Our target is an XRE family transcriptional regulator from Phaeodactylibacter, or possibly one domain of it.

Here is the target's sequence: METYPDIPSFFAEQGPEPIERFVSLNLDLSQRIYTLLQERSWSESDLARALSITEAEVSLRLGGTYDWRLREVVELEVVLGGALIMITE

And here is the starting design, an 88-residue minibinder: MAKIKISDKIYLYMRPFPRAEGGKRYFQGVVVTETGLYPLRFIADGENINFIPYDPENEEIKEVIKKLEELLETRPEVILEAIEELLQ

This is the structural model for those sequences.
């Protein structure tokens, strides 16, 4: 069951740049989350517990293709004690 | 982040994974195809690269991994230079 539109459907009218931007942001976000985990000496299991989701779901979300909801990102910032997103001028 | 063209309309986007053990370097990536996005990890131990998909039963990612392995055999500099760039 799809919880996110397939890539061709989402980008049928837009070309490849939005895909590249999505992947770049996702990988950047995952890298930042892993850095915060390392600073806290937390495993993915610790994060799963803090978020009340499974470790498998954490791994899936951090894989680089998850369509993060803003609420989920903010929850991570609270749980991890660090900023994940910044709005540019 | 590094972007590698694997073949026509298939690209790998990759970043270092913040973990290193011994001489092994860990990377996180997403393969972009016409049909979807496929996350994978890979471990570089010198010039030896092991590609690890998150969904190993997916037939499309199996095919992509074969192409990555062929690319590594025929034009290893494409992947190895991207790795070197990311580690600087």
């Amino acid at each position: 069951m799809e919880t996110y539109p397939d890539i061709p459907s989402f980008f049928a009218e837009q070309g490849p740049e939005p895909i590249e931007r999505f992947v770049s942001l996702n990988l950047d976000l995952s890298q930042r989350i892993y850095t915060l985990l390392q600073e806290r000496s937390w495993s993915e299991s610790d994060l799963a517990r803090a978020l009340s989701i499974t470790e498998a779901e954490v791994s899936l979300r951090l894989g680089g293709t998850y369509d993060w909801r803003l609420r989920e990102v903010v929850e991570l910032e609270v749980v991890l004690g660090g900023a994940l997103i910044m709005i540019t001028e | 982040m590094a972007k590698i063209k694997i073949s026509d309309k298939i690209y790998l986007y990759m970043r270092p994974f913040p973990r290193a053990e011994g001489g092994k370097r860990y990377f996180q990536g997403v393969v972009v195809t016409e049909t979807g996005l496929y996350p994978l990890r890979f471990i570089a131990d010198g010039e030896n690269i092991n590609f690890i998909p998150y969904d190993p039963e997916n037939e499309e990612i199996k095919e992509v991994i074969k192409k990555l392995e062929e690319l590594l055999e025929t034009r290893p500099e494409v992947i190895l230079e991207a790795i070197e760039e990311l580690l600087q």

Every structure and every effect on binding that follows is a computed prediction, and none has been measured.

We begin with E34Q and R41L, and this variant's predicted grip on the target is about the same as before. The binder's Glu34, in a loop, only grazes the target's Pro8, and glutamine makes no lasting contact. In the binder's fourth strand, neither Arg41 nor its leucine substitute engages the target steadily. We keep the starting sequence as the working design.

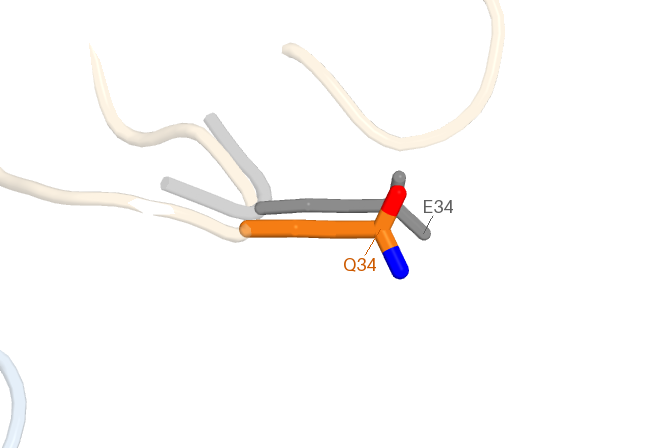
E34Q, with the old side chain in gray and the new one in orange; target residues, blue in these close-ups, are too distant to be drawn here. Only one of the repeated predictions is pictured each time, with dashes for its possible hydrogen bonds; only those that persist from model to model count as bonds in the text.

The next change is P18S, and the binder's modelled hold is neither tighter nor looser. The loop residue Pro18 rests on the target's Tyr34, while serine just brushes the target's Gln38. Elsewhere, the binder's Arg41 gains a hydrogen bond to Tyr34 and its Tyr54 meets the target's Leu60, which may offset the loss. Proline stays.

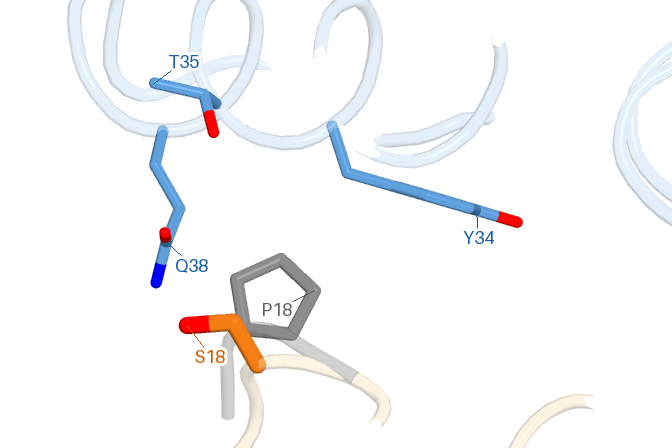
P18S beside the target's Tyr34, Thr35 and Gln38.

For F17L, in the same loop, the computed effect on binding is favorable. Phenylalanine and leucine both lie against the target's Tyr34, so an aromatic ring seems unnecessary. The binder's Met1 now reaches the target's Leu27, and its Gln28 moves a backbone hydrogen bond from the target's Leu62 to Gly63, packing there too. Perhaps the smaller side chain lets the binder settle more closely. This becomes the working design.

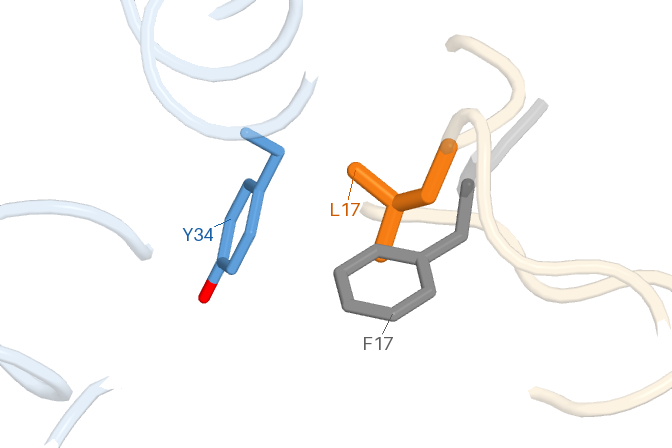
F17L beside the target's Tyr34.

Against the target, M1L with P18H makes for a worse predicted binder. Leucine at the binder's tip keeps Met1's contact with the target's Ser24 but loses Leu27. His18 leaves the target's Tyr34 to hydrogen-bond with Gln31, while the binder's Pro16 loses its backbone bond to that glutamine. The binder's Gln28 also slips from Gly63 back to Leu62. Either replacement could be responsible, and we keep neither.

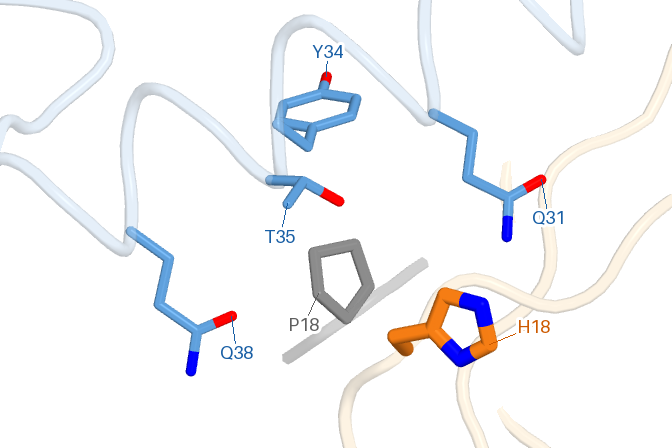
P18H with the target's Gln31, Tyr34, Thr35 and Gln38.

With M14I and L37M, the variant's grip is expected to be looser. Position 14, in the second strand, only skims the target's Leu27 with either side chain. Leu37, in the fourth strand, sits among the target's Ile7, Phe22, Val23 and Thr65, and methionine trades Val23 for Pro5. Branched leucine may fit this largely hydrophobic patch better, though we cannot separate the two replacements. Both are dropped.

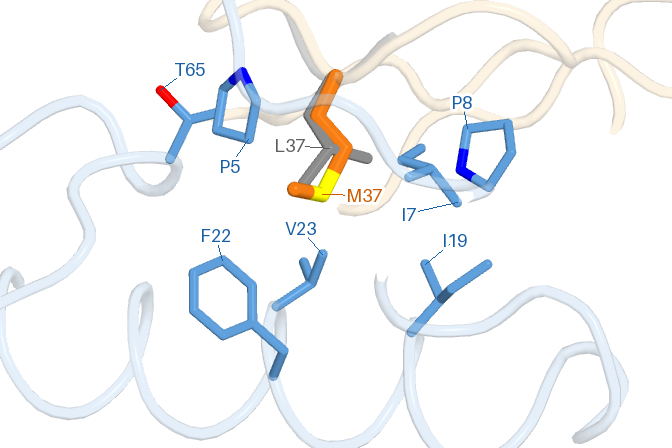
L37M among target residues including Pro5, Ile7, Phe22, Val23 and Thr65.

Now we change two positions, with M1P and P16Y, and the predicted hold tightens. Pro1 keeps methionine's contacts with the target's Ser24 and Leu27 and adds Asp28. Tyr16, in the second strand, makes the same backbone hydrogen bond to the target's Gln31 that proline did. The binder's Leu17, Arg19 and Gln28 gain packing on the target's Ser30, Tyr34 and Leu62, respectively, while contacts fade at its Arg15, Val32 and Pro39. Moving a rigid proline out of a strand and onto the tip may improve the fit, but neither replacement can take the credit alone. Both enter the working design.

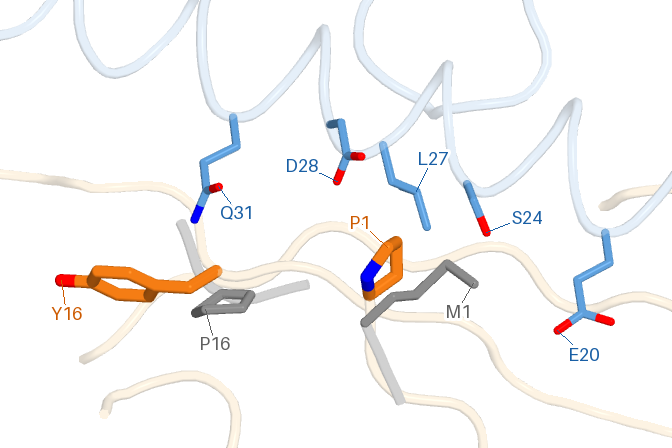
M1P and P16Y with the target's Glu20, Ser24, Leu27, Asp28 and Gln31.

The pair R15N and V30N is computed to be unfavorable for binding. In the second strand, Arg15 forms a salt bridge with the target's Asp28 and a hydrogen bond with Gln31; asparagine instead hydrogen-bonds to Asp28 and the backbone of Leu27. In the third strand, Val30 covers the target's Val23, Leu27, Gly64 and Thr65, whereas asparagine packs only against Val23 and bonds to the Gly64 backbone. Putting a polar amide on this greasy surface is a plausible cost, though it is not tested alone. We discard the pair.

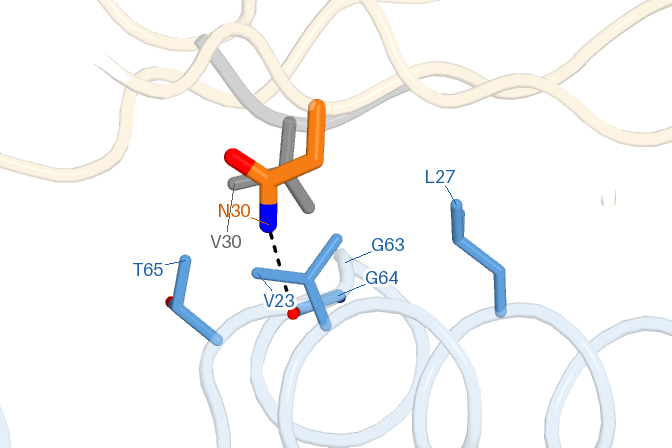
V30N with the target's Val23, Leu27, Gly63, Gly64 and Thr65.

R19Q makes for an essentially unchanged binder in the prediction. Arginine and glutamine both lean on the target's Tyr34 from this loop position, suggesting that the contact does not need a positive charge. Arg19 remains.

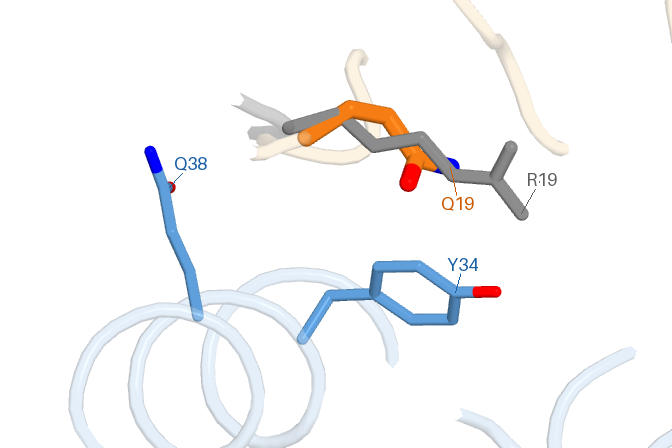
R19Q near the target's Tyr34 and Gln38.

The P18T variant's modelled grip is no tighter or looser than before. Proline now touches the target's Tyr34 and Thr35; threonine keeps Tyr34 and adds a hydrogen bond to Gln38. Meanwhile, the binder's Tyr16 loses its backbone bond to Gln31, and its Arg19 leaves Tyr34. The gain and losses seem to cancel, and we stay with proline.

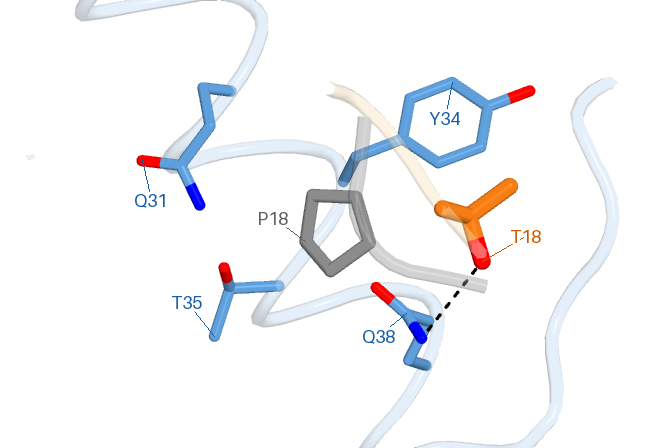
P18T with the target's Gln31, Tyr34, Thr35 and Gln38.

Change G29K and N58G together, and the predicted hold becomes far looser. Gly29, in the third strand, lies just within reach of the target's Leu27 and Gly63, and lysine only grazes Gly63. Loop position 58 has no stable target contact either way. The binder's Gln28 loses the target's Leu62, and the salt bridge to the target's Glu44 passes from the binder's Arg41 to Arg19. These shifts hardly explain so large a drop; lysine may crowd the fold, or glycine may loosen the loop. Neither is kept.

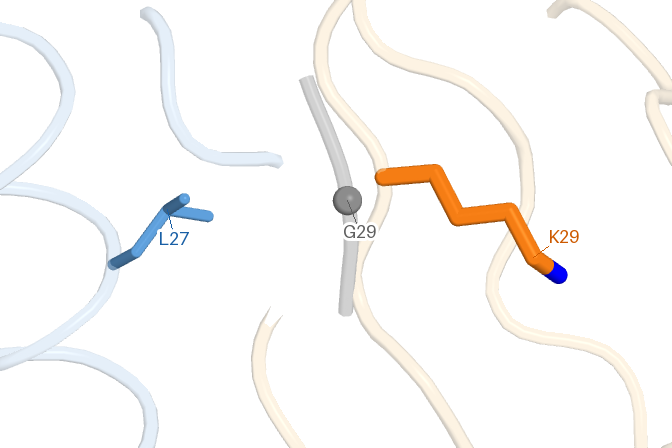
G29K near the target's Leu27.

For R15A, the expected effect on binding is favorable. Alanine gives up the salt bridge to the target's Asp28 and all contact with Gln31, keeping only the packing against Leu27. The binder's Leu17 also loses the target's Ser30. Lost contacts cannot by themselves explain a gain, but a long, charged side chain is costly to immobilize and strip of water, and here its bonds may not repay that cost. Ala15 joins the working design.

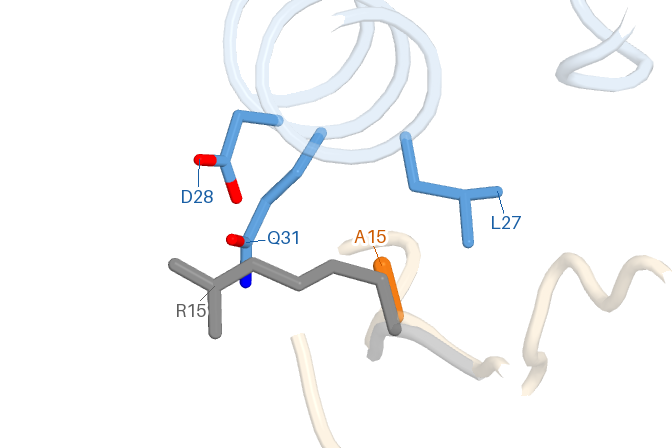
R15A with the target's Leu27, Asp28 and Gln31.

Y38F leaves us with a predicted binder about as good as before. Tyr38, in the fourth strand, has no persistent target contact, while phenylalanine, lacking the hydroxyl, meets the target's Tyr4. That added contact apparently counts for little, and we keep tyrosine.

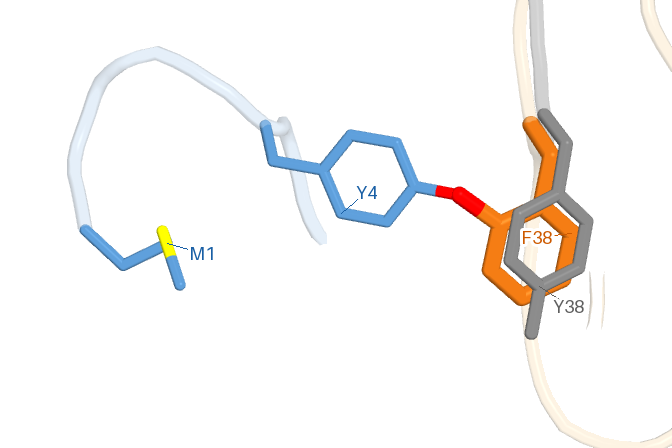
Y38F near the target's Met1 and Tyr4.

With A15R and F42V, the variant's computed grip is looser. Arginine recovers its salt bridge to the target's Asp28 and its hydrogen bond to Gln31, while position 42, in the fourth strand, engages the target with neither side chain. This agrees with alanine being preferable at 15, although shrinking Phe42 could also disturb the binder's own packing. The working design stands.

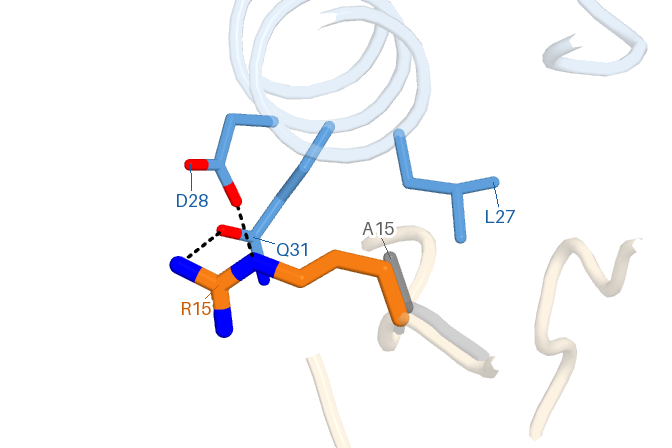
A15R with the target's Leu27, Asp28 and Gln31.

Our next change, R41E, loosens the predicted hold. In the working design, Arg41 forms a salt bridge with the target's Glu44. Glutamate finds no steady partner, and the binder's Gln28 and Tyr54 lose packing on the target's Leu62 and Ser59, respectively. Leucine was tolerated here in a paired replacement before that bridge appeared, so the trouble may be a negative charge near Glu44 as much as the missing bridge. Arginine stays.

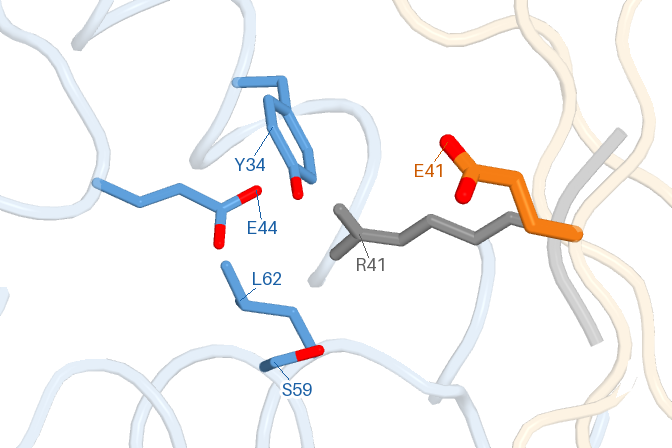
R41E with the target's Tyr34, Glu44, Ser59 and Leu62.

E60I is computed to be roughly neutral for binding. Neither side chain at this position in the binder's first helix holds on to the target. The binder's Tyr38 and Pro39 pick up the target's Tyr4 and Thr65, with no evident benefit, so we retain Glu60.

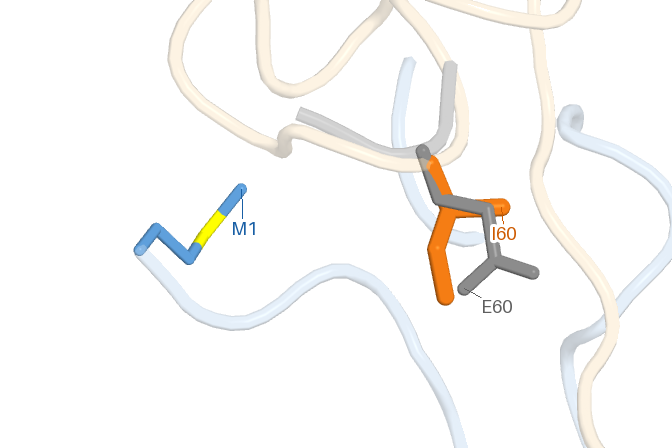
E60I near the target's Met1.

Against the target, A15Y makes for a much worse predicted binder. Tyrosine extends beyond alanine's contact with the target's Leu27 to Ser30 and Gln31. But the binder's Tyr16 loses its backbone bond to Gln31, its Pro18 leaves Thr35, and its Gln28 leaves Leu27; a new hydrogen bond from its Arg41 to Tyr34 does not compensate. The ring probably wedges the surfaces apart, which fits the poorer showing of every larger residue tried here. We keep alanine.

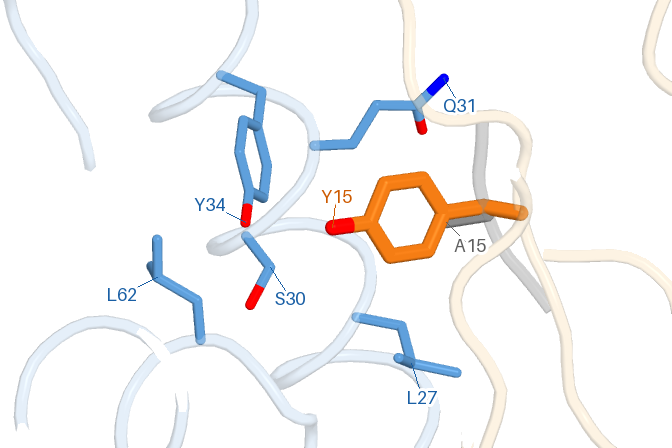
A15Y with the target's Leu27, Ser30, Gln31, Tyr34 and Leu62.

The variant carrying A20P and D55T has much the same modelled grip as before. Both positions lie in loops. Alanine and proline alike only brush the target's Gln38, and Thr55 reaches the target's Tyr4 where aspartate had no regular partner. The binder's Tyr16 loses its backbone bond to Gln31, perhaps balancing that gain. Neither replacement is adopted.

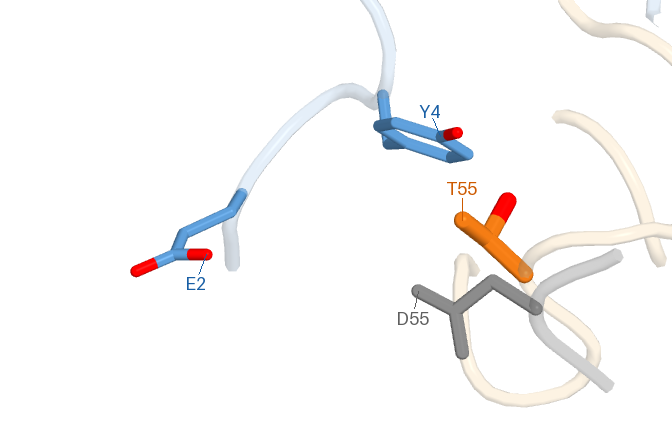
D55T near the target's Glu2 and Tyr4.

Change Q28E and L37R, and the expected hold is far looser. Gln28, in the third strand, nestles against the target's Leu27, Leu62 and Gly63 and hydrogen-bonds to the Gly63 backbone. Glutamate loses all of this and sits near the like-charged Glu44 of the target. Arg37 keeps the target's Val23 and reaches Ile19, but abandons leucine's contacts with Ile7, Phe22 and Thr65. Both charges look poorly placed, though we cannot divide the blame, and both are rejected.

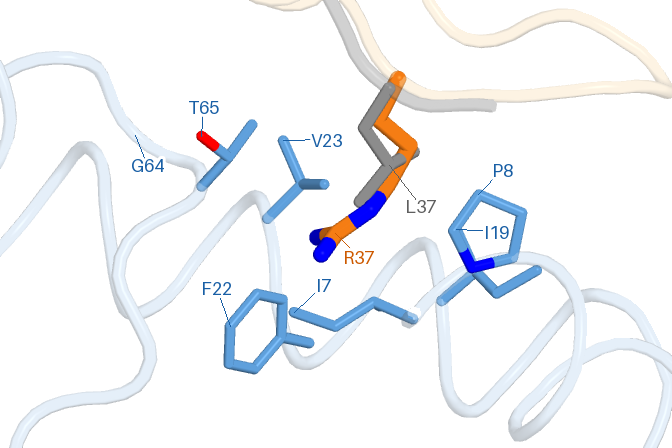
L37R among target residues including Ile7, Ile19, Phe22, Val23 and Thr65.

The best design overall therefore carries M1P, R15A, P16Y and F17L. It is predicted to bind far better than the starting design, and its interface is modelled with confidence.

Here is its sequence: PAKIKISDKIYLYMAYLPRAEGGKRYFQGVVVTETGLYPLRFIADGENINFIPYDPENEEIKEVIKKLEELLETRPEVILEAIEELLQ

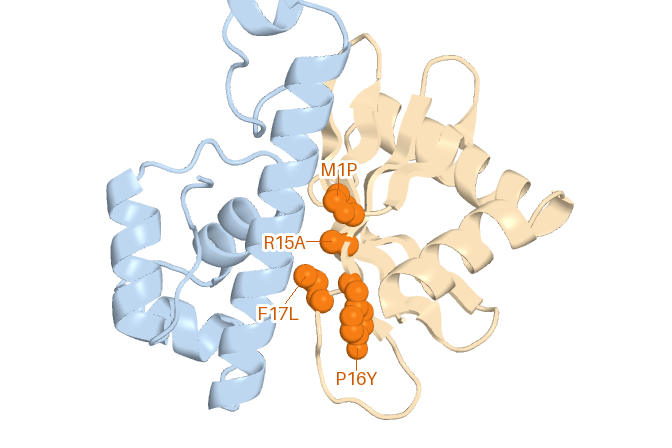
The final complex, with the target in pale blue, the binder in pale orange and the side chains that differ from the start as orange spheres.

So what does this target want? The predictions favor hydrophobic side chains on the binder's strands: Val30 over the target's Val23 and Leu27, Leu37 against Ile7, Phe22 and Val23, and a small Ala15 on Leu27. They favor leucine over phenylalanine at 17, beside the target's Tyr34, where the binder's neighboring positions 18 and 19 tolerate some polar substitutes. Pro1 and Tyr16 are favored as a pair, and the neutral amide of Gln28 appears well suited to the target's Gly63 backbone.

Around these, the binder's Arg41 pairs with the target's Glu44. Its Lys3 pairs with Glu20, its Tyr13 covers Glu20 and Val23, and its Pro39 and Tyr54 meet Gly63, although those four positions are never varied. The predictions argue against bulk at 15 and negative charge near the target's Glu44. More tentatively, because these replacements come in pairs, they argue against lysine at 29 and polar or charged side chains at 30 and 37. On this surface, they seem to reward a close fit more than an extra salt bridge or hydrogen bond.